Designing a minibinder against a Uma2 family endonuclease

The surface the binder covers is a patch of strands flanked by short helical stretches and loops. It offers small polar side chains, a few hydrophobic ones and scattered charges. The target is a Uma2 family endonuclease from an unclassified Bacteroidota organism, and the sequence used may be one domain of the protein. All structures and binding effects described here are computational predictions, not laboratory measurements.

Target sequence: MPVTQAASDYEKERGKPMPSWNHGKIQANLIGALLQHRDQYDVISELSLELEDLRATPDICLYPKRPMDLTRDTLRVEEPPHLAVEIVSSTQRTQDLVDKIRNLINAGTGSCWLVQPATRSITVYGADMQPRTFSEGVIRDEALEGVEVSVAEVFGEA

Starting binder sequence: DEDEDEDDEEELEFLFSQLRILARRFEENPGGDDGELYNIFEQLFPLLEQIVDVLARMFRRRRARQ

Structure prediction before any mutation:
């Protein structure tokens, strides 16, 4: 399959660009950091959401921890996550990204993190839609009590 | 109108947060590491273009209301 066709099919299905090396590695690093809190939260990658009239597949979601039931599986989750993480590609327009964040928040998502590889930063959005941007140090999000994430670890600089 | 103004303000706040990061990186590079300076400028130009686009859109909307 031509690379252009495969990327277009992926983007239509997921509503986001095809992941790259940097995207994948940053996603893995962030998942690793969030897994330090797995006694409180389930860390779920690439989960398809159907929140009212909003369909999205955030790179990472956090939900309150609950027992896994391997006898039943849910393809499209209707419950909003406590955290949705979006890792930005250089091909995405800022207006579209901020619109997506607003829609997720309005649909009940507790917090959204926008991870920007180009600036090595993470922007945290809560219900007030006021961005709090971190380019160093430790992220502490009021919506996620007890969760701490080192910015340097996410971007492989620790 | 008001919803569009809020959307533009949200976008602008994000863009300025990114600009502040680039400004800090430039200030922390007093020795002039050419690779870092190139990366800063490569990111700066598209960011400034986006900021100008948002401001122009807000200005056009303000004039249309007059």
């Amino acid at each position: 399959m031509p690379v252009t066709q495969a990327a277009s099919d992926y983007e239509k299905e997921r509503g986001k660009p095809m992941p790259s090396w940097n995207h994948g590695k940053i996603q893995a690093n962030l998942i690793g950091a969030l897994l330090q809190h797995r006694d409180q939260y389930d860390v779920i990658s690439e989960l398809s959401l159907e929140l009212e009239d909003l369909r999205a597949t955030p790179d990472i979601c956090l939900y309150p921890k609950r027992p896994m039931d391997l006898t039943r599986d849910t393809l499209r989750v209707e419950e909003p996550p406590h955290l949705a993480v979006e890792i930005v590609s250089s091909t995405q327009r800022t207006q579209d990204l901020v619109d997506k964040i607003r829609n997720l928040i309005n649909a009940g998502t507790g917090s959204c993190w926008l991870v920007q590889p180009a600036t090595r930063s993470i922007t945290v959005y809560g219900a007030d839609m006021q961005p709090r941007t971190f380019s160093e140090g430790v992220i502490r999000d009021e919506a996620l009590e007890g969760v701490e994430v080192s910015v340097a670890e996410v971007f492989g600089e620790a | 109108d008001e919803d569009e103004d809020e959307d533009d303000e949200e976008e602008l706040e994000f863009l300025f947060s990114q600009l502040r990061i680039l400004a800090r990186r430039f200030e922390e590079n007093p020795g002039g590491d050419d690779g870092e300076l190139y990366n800063i400028f490569e990111q700066l130009f598209p960011l400034l273009e986006q900021i100008v686009d948002v401001l122009a859109r807000m200005f056009r909307r303000r004039r249309a209301r007059q």

The binder has 66 residues, and every target residue mentioned is numbered 93 or higher. The binder's first helix runs from target R102, past T94, V98 and the strand residues L114 and T123, to S135. Its second helix touches target T94, A118 and R120. Each step mutates the reference, meaning the best design so far, and is compared with it.

Step 1. In terms of predicted binding, E to N at position 13 and L to V at position 15 put the binder about on par with the reference. N13 rests against target P131 as the glutamate does, which suggests that this contact needs no charge. The shorter V15 only grazes target T94, while binder F14, S17 and Q18 pick up contacts with Y125, P131 and T123, respectively. The starting design remains the reference.

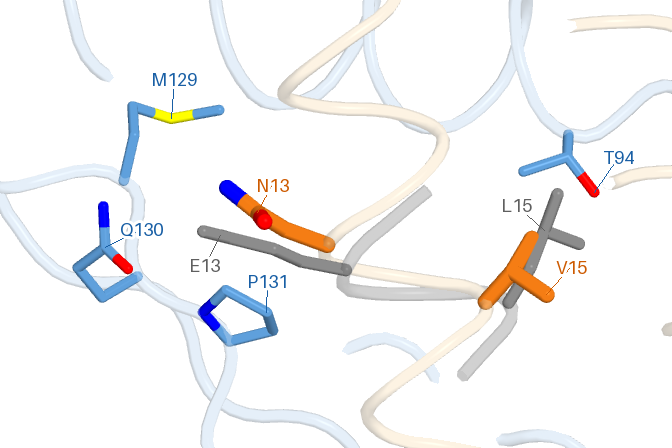
E to N at position 13 and L to V at position 15 near target T94 and P131, with old side chains gray, new ones orange and target residues blue. Only one of the repeated predictions is pictured each time, with dashes for its possible hydrogen bonds; some don't hold up in repeat predictions, and the text doesn't count them.

Step 2. If the binder takes on F to M at position 14 and E to W at position 36, its engagement with the target is predicted to be impaired. In the reference, F14 lies against target T94, V98, L114 and T123, and E36 forms a salt bridge with R120. The variant cannot be placed reliably on the target. Losing either the flat ring or the charge pair could be responsible, and both mutations are dropped.

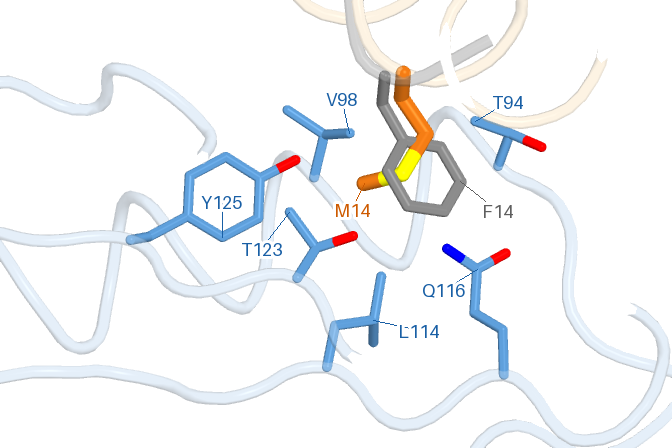
F to M at position 14, with target T94, V98, L114 and T123.

Step 3. S to Q at position 17 seems, in the model, to enhance affinity. Serine offers only a hydrogen bond to target T133. Glutamine keeps that bond, reaches the backbone of P131 and T133, and lies against both residues. Its extra length and its amide, which can both donate and accept hydrogen bonds, probably suit this exposed stretch of backbone. This design becomes the reference.

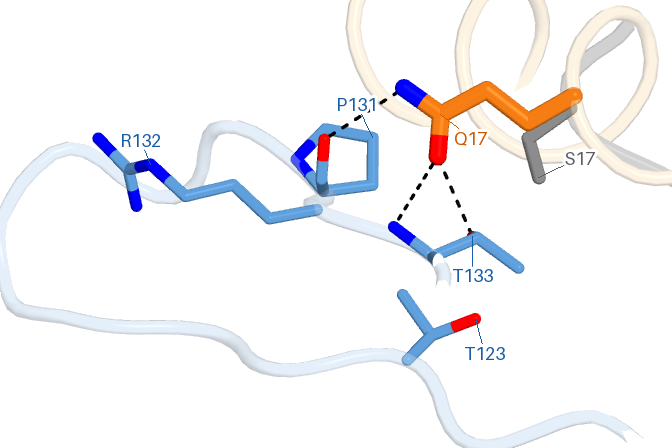
S to Q at position 17, with target P131, R132 and T133.

Step 4. Following F to W at position 14 and L to A at position 15, the binder is expected to hold the target far less tightly. Both original residues touch target T94, and F14 now also meets L114, Q116, T123 and P131. No dependable binding pose emerges for the variant. Tryptophan may be too bulky for the site, or alanine too small to cover T94. Neither is kept.

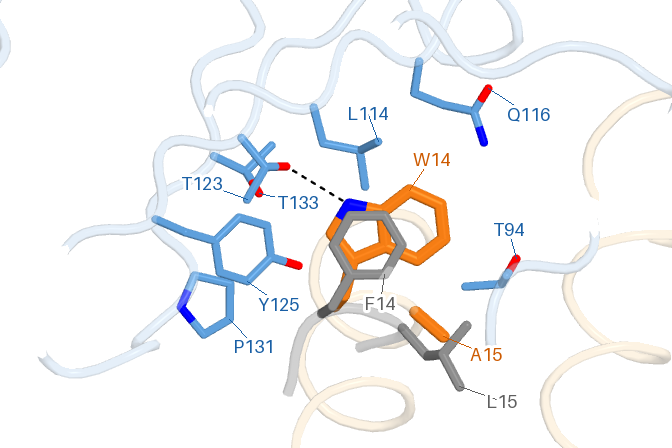
F to W at position 14 and L to A at position 15, with target T94, L114, Q116 and T123.

Step 5. With L to K at position 15 and R to K at position 25 introduced, predicted affinity falls sharply. K15 puts a charge where leucine covers target T94, and K25 keeps a positive charge near target R120. The first is the larger chemical change and so the likelier cause, but the variant has no trustworthy pose to check this against. The reference stands.

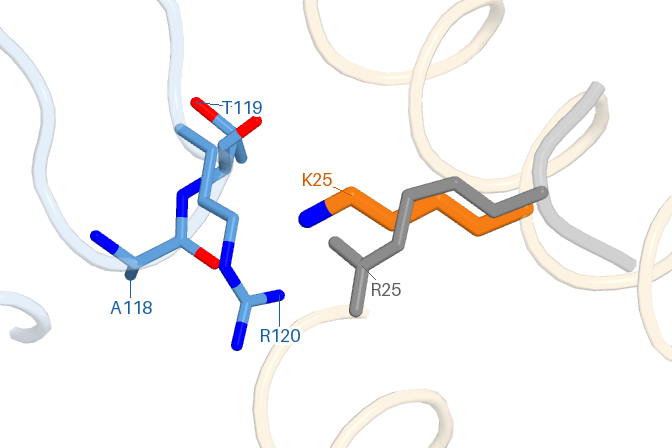
R to K at position 25, with target A118, T119 and R120.

Step 6. The mutant carries E to S at positions 11 and 13, Q to T at position 17 and Q to E at position 43; its computed binding is greatly diminished. The original residues touch target T94 and Q95 (from E11), P131 (from E13), P131 and T133 (from Q17) and A118 (from Q43). The model cannot settle on a pose for the variant. Shortening three side chains plausibly removes too much contact, including the reach gained in step 3, though the new charge beside A118 may also matter. All four are discarded.

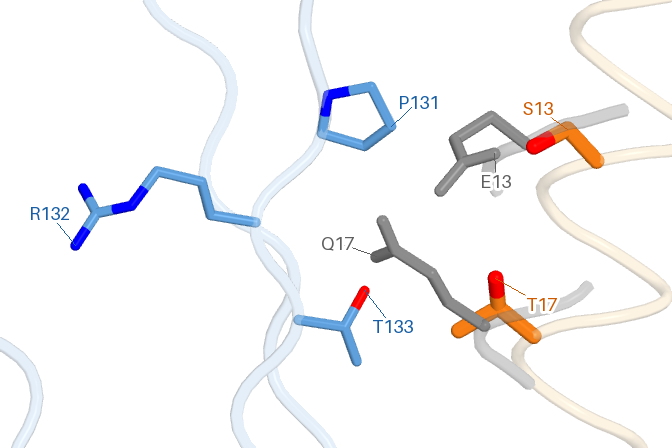
Q to T at position 17 and E to S at position 13, with target P131, R132 and T133.

Step 7. For binding the target, E to Y at position 10 and Q to E at position 50 make the binder superior to the reference, as modelled. Position 10 gives up a salt bridge with target R102. In exchange, the tyrosine extends its contact from M129 to Q130 and P131 and hydrogen bonds to the backbone of D128. E50 keeps the glutamine's hydrogen bonds to target T94. Elsewhere, binder I21 meets T119, Q43 bonds to the A118 backbone and R57 bonds to Q95. A ring lying along the loop is a plausible source of the gain, but it is not tested alone. Both mutations enter the reference.

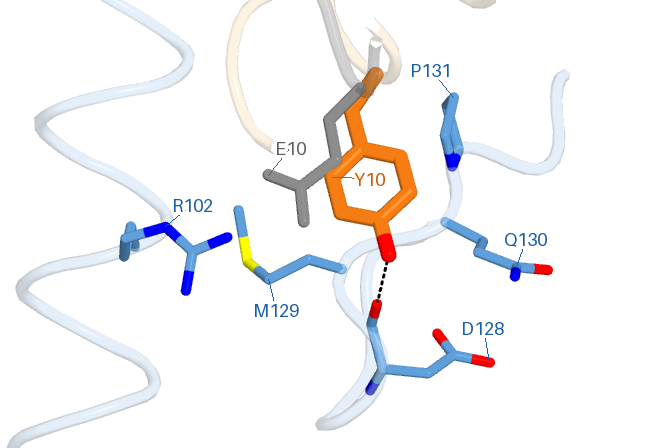
E to Y at position 10, with target R102 and D128 through P131.

Step 8. Should the binder take on D to S at position 7 and Q to S at position 43, its predicted engagement is roughly preserved. D7 pairs with target R102 but also sits near the negative D99. Serine sheds both the attraction and the repulsion and hydrogen bonds to R102, so the effects may cancel. S43 still bonds to the backbone of target A118 but no longer nestles against it, and binder Y10 loses touch with P131. The reference is unchanged.

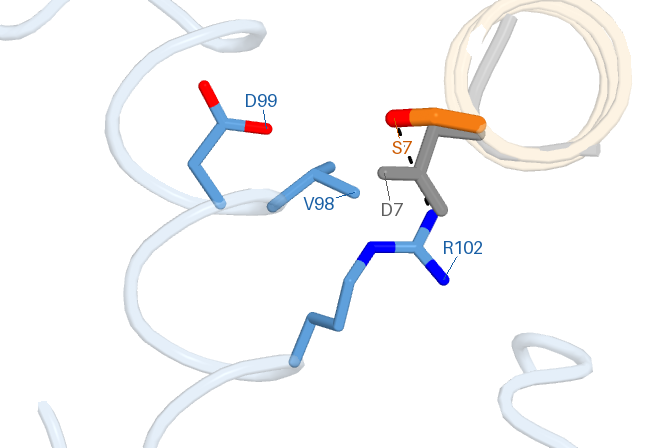
D to S at position 7, with target V98, D99 and R102.

Step 9. R to Q at position 57 appears to diminish computed affinity. Glutamine keeps the hydrogen bond to target Q95 and removes a like charge near R93, but it loses the arginine's close packing against Q95. That packing may be worth more than the relief from repulsion, although the contacts explain the result only weakly. R57 stays.

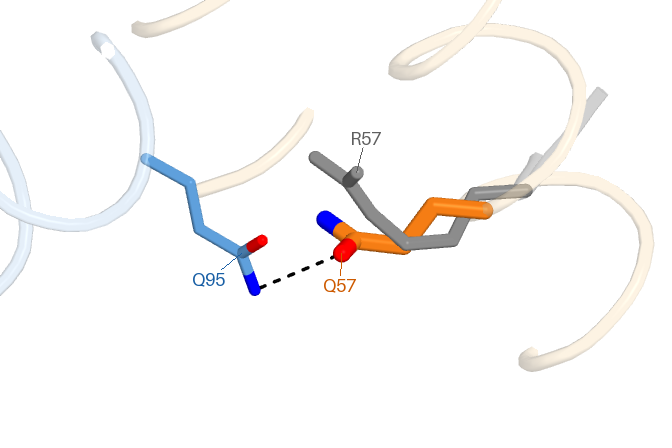
R to Q at position 57, with target Q95.

Step 10. After Y to W at position 10, Q to T at position 18, I to Y at position 21 and R to Q at position 24, the binder is predicted to bind much less tightly. In the reference, Y10 lies along the target's M129 loop, Q18 hydrogen bonds to T119 and S121, I21 touches T119 and S135, and R24 just brushes S135. The variant yields no reliable pose. Larger rings may crowd the surface and threonine may fall short of the glutamine's partners, but the causes cannot be separated. None is carried forward.

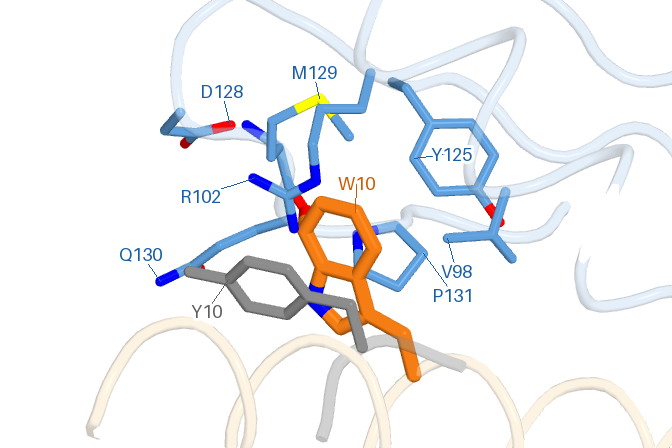
Y to W at position 10, with target R102 and D128 through P131.

Step 11. With D to L at position 7 and F to Y at position 14 in place, modelled affinity rises. Leucine lies against target Q95, V98, D99 and R102. Like the serine of step 8 it removes the repulsion from D99, but it also supplies a nonpolar surface, which may be the difference. Y14 keeps a six-membered ring on target T94, L114 and T123 while losing contact with Q116 and P131. Binder Y10 trades its contacts with D128, Q130 and P131 for one with R102, which also bonds to the backbone of binder D3. The two mutations share the credit and join the reference.

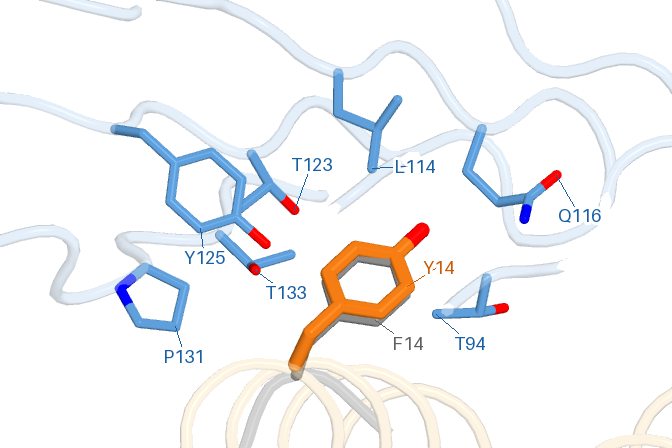
F to Y at position 14, with target T94, L114, Q116 and T123.

Step 12. This mutant has Y to L at position 10, Q to H at position 17, R to Y at position 25 and R to N at position 57; predicted binding is much reduced. L10 still touches target R102 and M129. H17 keeps a hydrogen bond to T133 and contact with P131, but loses the bonds to their backbone. Y25 rests on target T119 instead of bonding to its backbone, N57 finds no lasting partner, and binder Y14 slips off L114. The lost backbone bonds may outweigh the removal of like charges near target R93 and R120. The set is dropped.

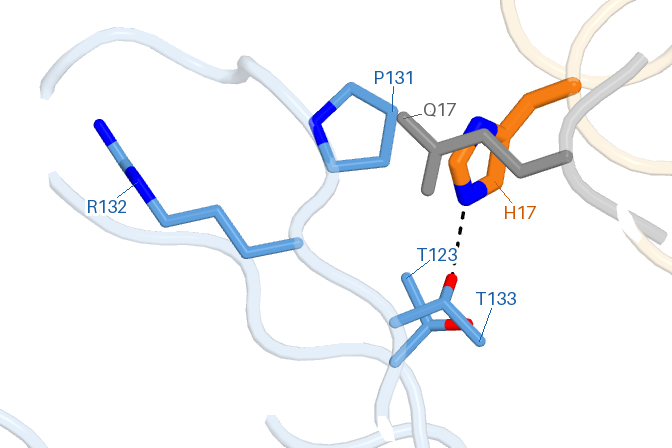
Q to H at position 17, with target P131, R132 and T133.

Step 13. As far as computed binding goes, E to Q at position 13 and P to V at position 30 leave the binder about level with the reference. Q13 touches target P131 just as glutamate and asparagine do. Position 30, in a binder loop, makes no steady contact either way. A new salt bridge from binder D3 to R102 and a contact from L22 to T119 bring no clear gain, and the reference is retained.

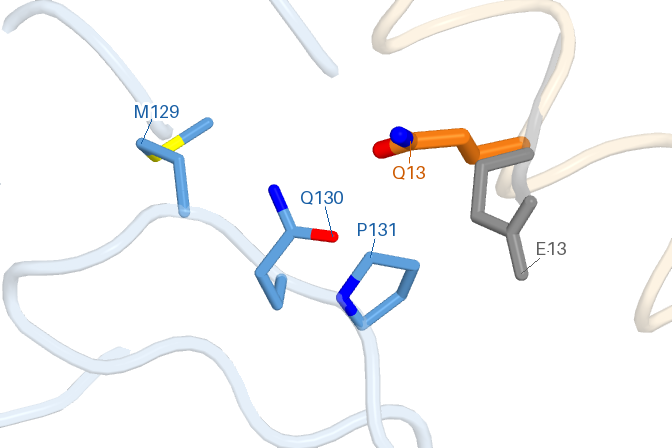
E to Q at position 13, with target M129, Q130 and P131.

Step 14. If the binder takes on E to F at position 6, Y to I at position 10, E to N at position 11 and L to W at position 15, its engagement is expected to weaken. F6 swaps a salt bridge with target R102 for contact with M129, and I10 keeps M129 but loses R102. N11 touches V98 in place of T94 and Q95, while W15 stays on T94. Binder L7 also loses Q95 and V98. A looser hold on this target helix probably outweighs the scattered new contacts, and none of the mutations is kept.

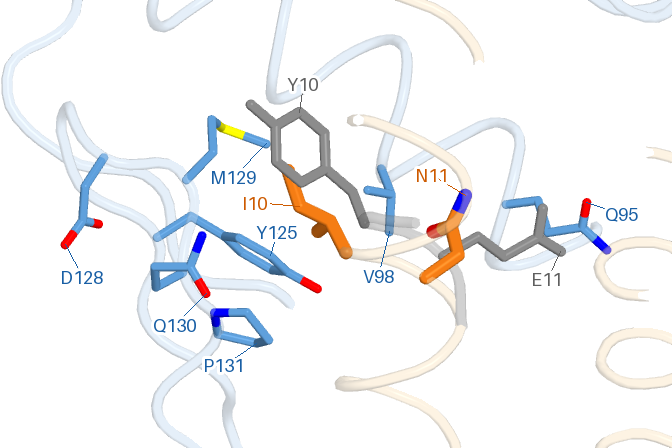
Y to I at position 10 and E to N at position 11, with target Q95, V98 and M129.

Step 15. Q to Y at position 17 and E to K at position 50 seem to cut predicted affinity sharply. Tyrosine removes the amide that bonds to target P131 and T133. Lysine reverses the charge of a residue that bonds to T94, next to the positive R93. Either could be disruptive, and the variant has no credible pose to tell them apart. Q17 and E50 remain.

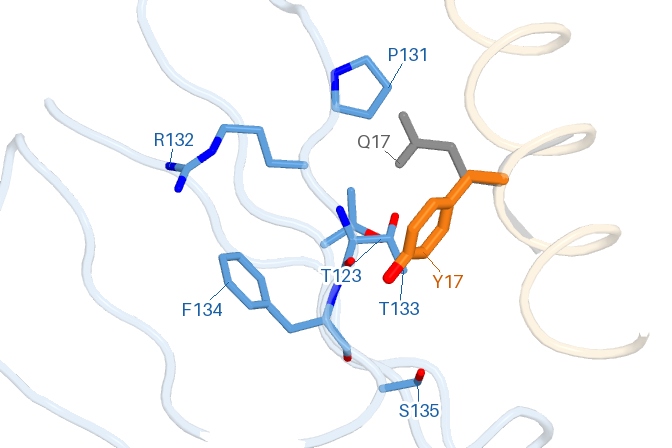
Q to Y at position 17, with the variant laid onto the earlier design's pose beside target P131, T133 and S135.

Step 16. Following I to V at position 21, R to K at position 24, P to V at position 30 and Q to L at position 43, the binder is predicted to bind more tightly. K24 forms a salt bridge with target E136, where the arginine has no steady partner. V21 keeps S135 but leaves T119, L43 offers a nonpolar side chain to A118, and V30 stays clear of the target. Binder D3, E11 and Q18 gain contacts with R102, Q95 and Q116, respectively, while Q17 loses its bond to the P131 backbone. The new charge pair is a plausible contributor, though no mutation is isolated. All four are carried forward.

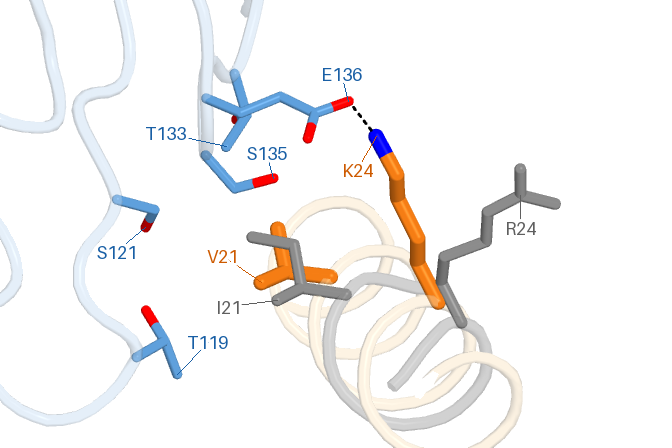
I to V at position 21 and R to K at position 24, with target T119, S135 and E136.

The design from step 16 is the best overall. It combines the mutations of steps 3, 7, 11 and 16, has a confidently modelled interface, and is predicted to bind far better than the start.

Final binder sequence: DEDEDELDEYELEYLFQQLRVLAKRFEENVGGDDGELYNIFELLFPLLEEIVDVLARMFRRRRARQ

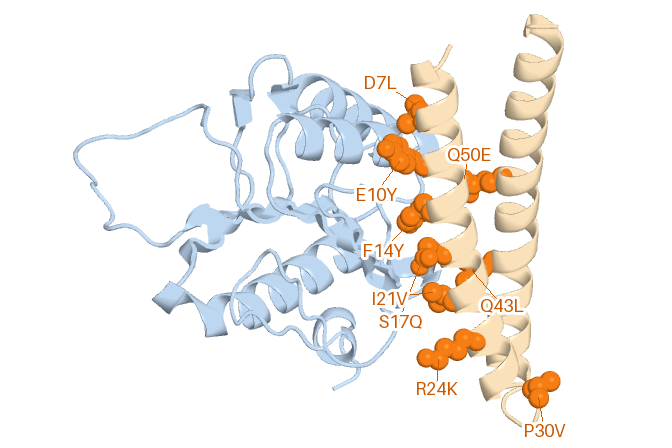
The whole final complex, with the target pale blue, the binder pale orange and side chains that differ from the start as orange spheres.

The predictions favor a binder whose first helix carries most of the interface. They favor leucine at position 7 against target V98 and R102, tyrosine at 10 between R102 and M129, and a six-membered aromatic ring at 14 over T94, L114 and T123. Glutamine suits position 17, the one gain traced to a single mutation, where it reaches the T133 backbone. The best design also keeps E11 and L15 on target T94 and Q18 bonded to T119 and S121. Around the rim it pairs opposite charges: binder D3 and E6 with R102, K24 with E136, and E36 with R120. On the second helix, the predictions favor a hydrogen-bonding glutamine or glutamate at 50 and arginine over glutamine at 57, while positions 13 and 43 accept several side chains.

The predictions argue against tryptophan at 10 or 14, methionine at 14, alanine, lysine or tryptophan at 15, threonine or a ring at 17, and lysine at 50. Each of these appears only alongside other mutations, so they are cautions rather than firm rules.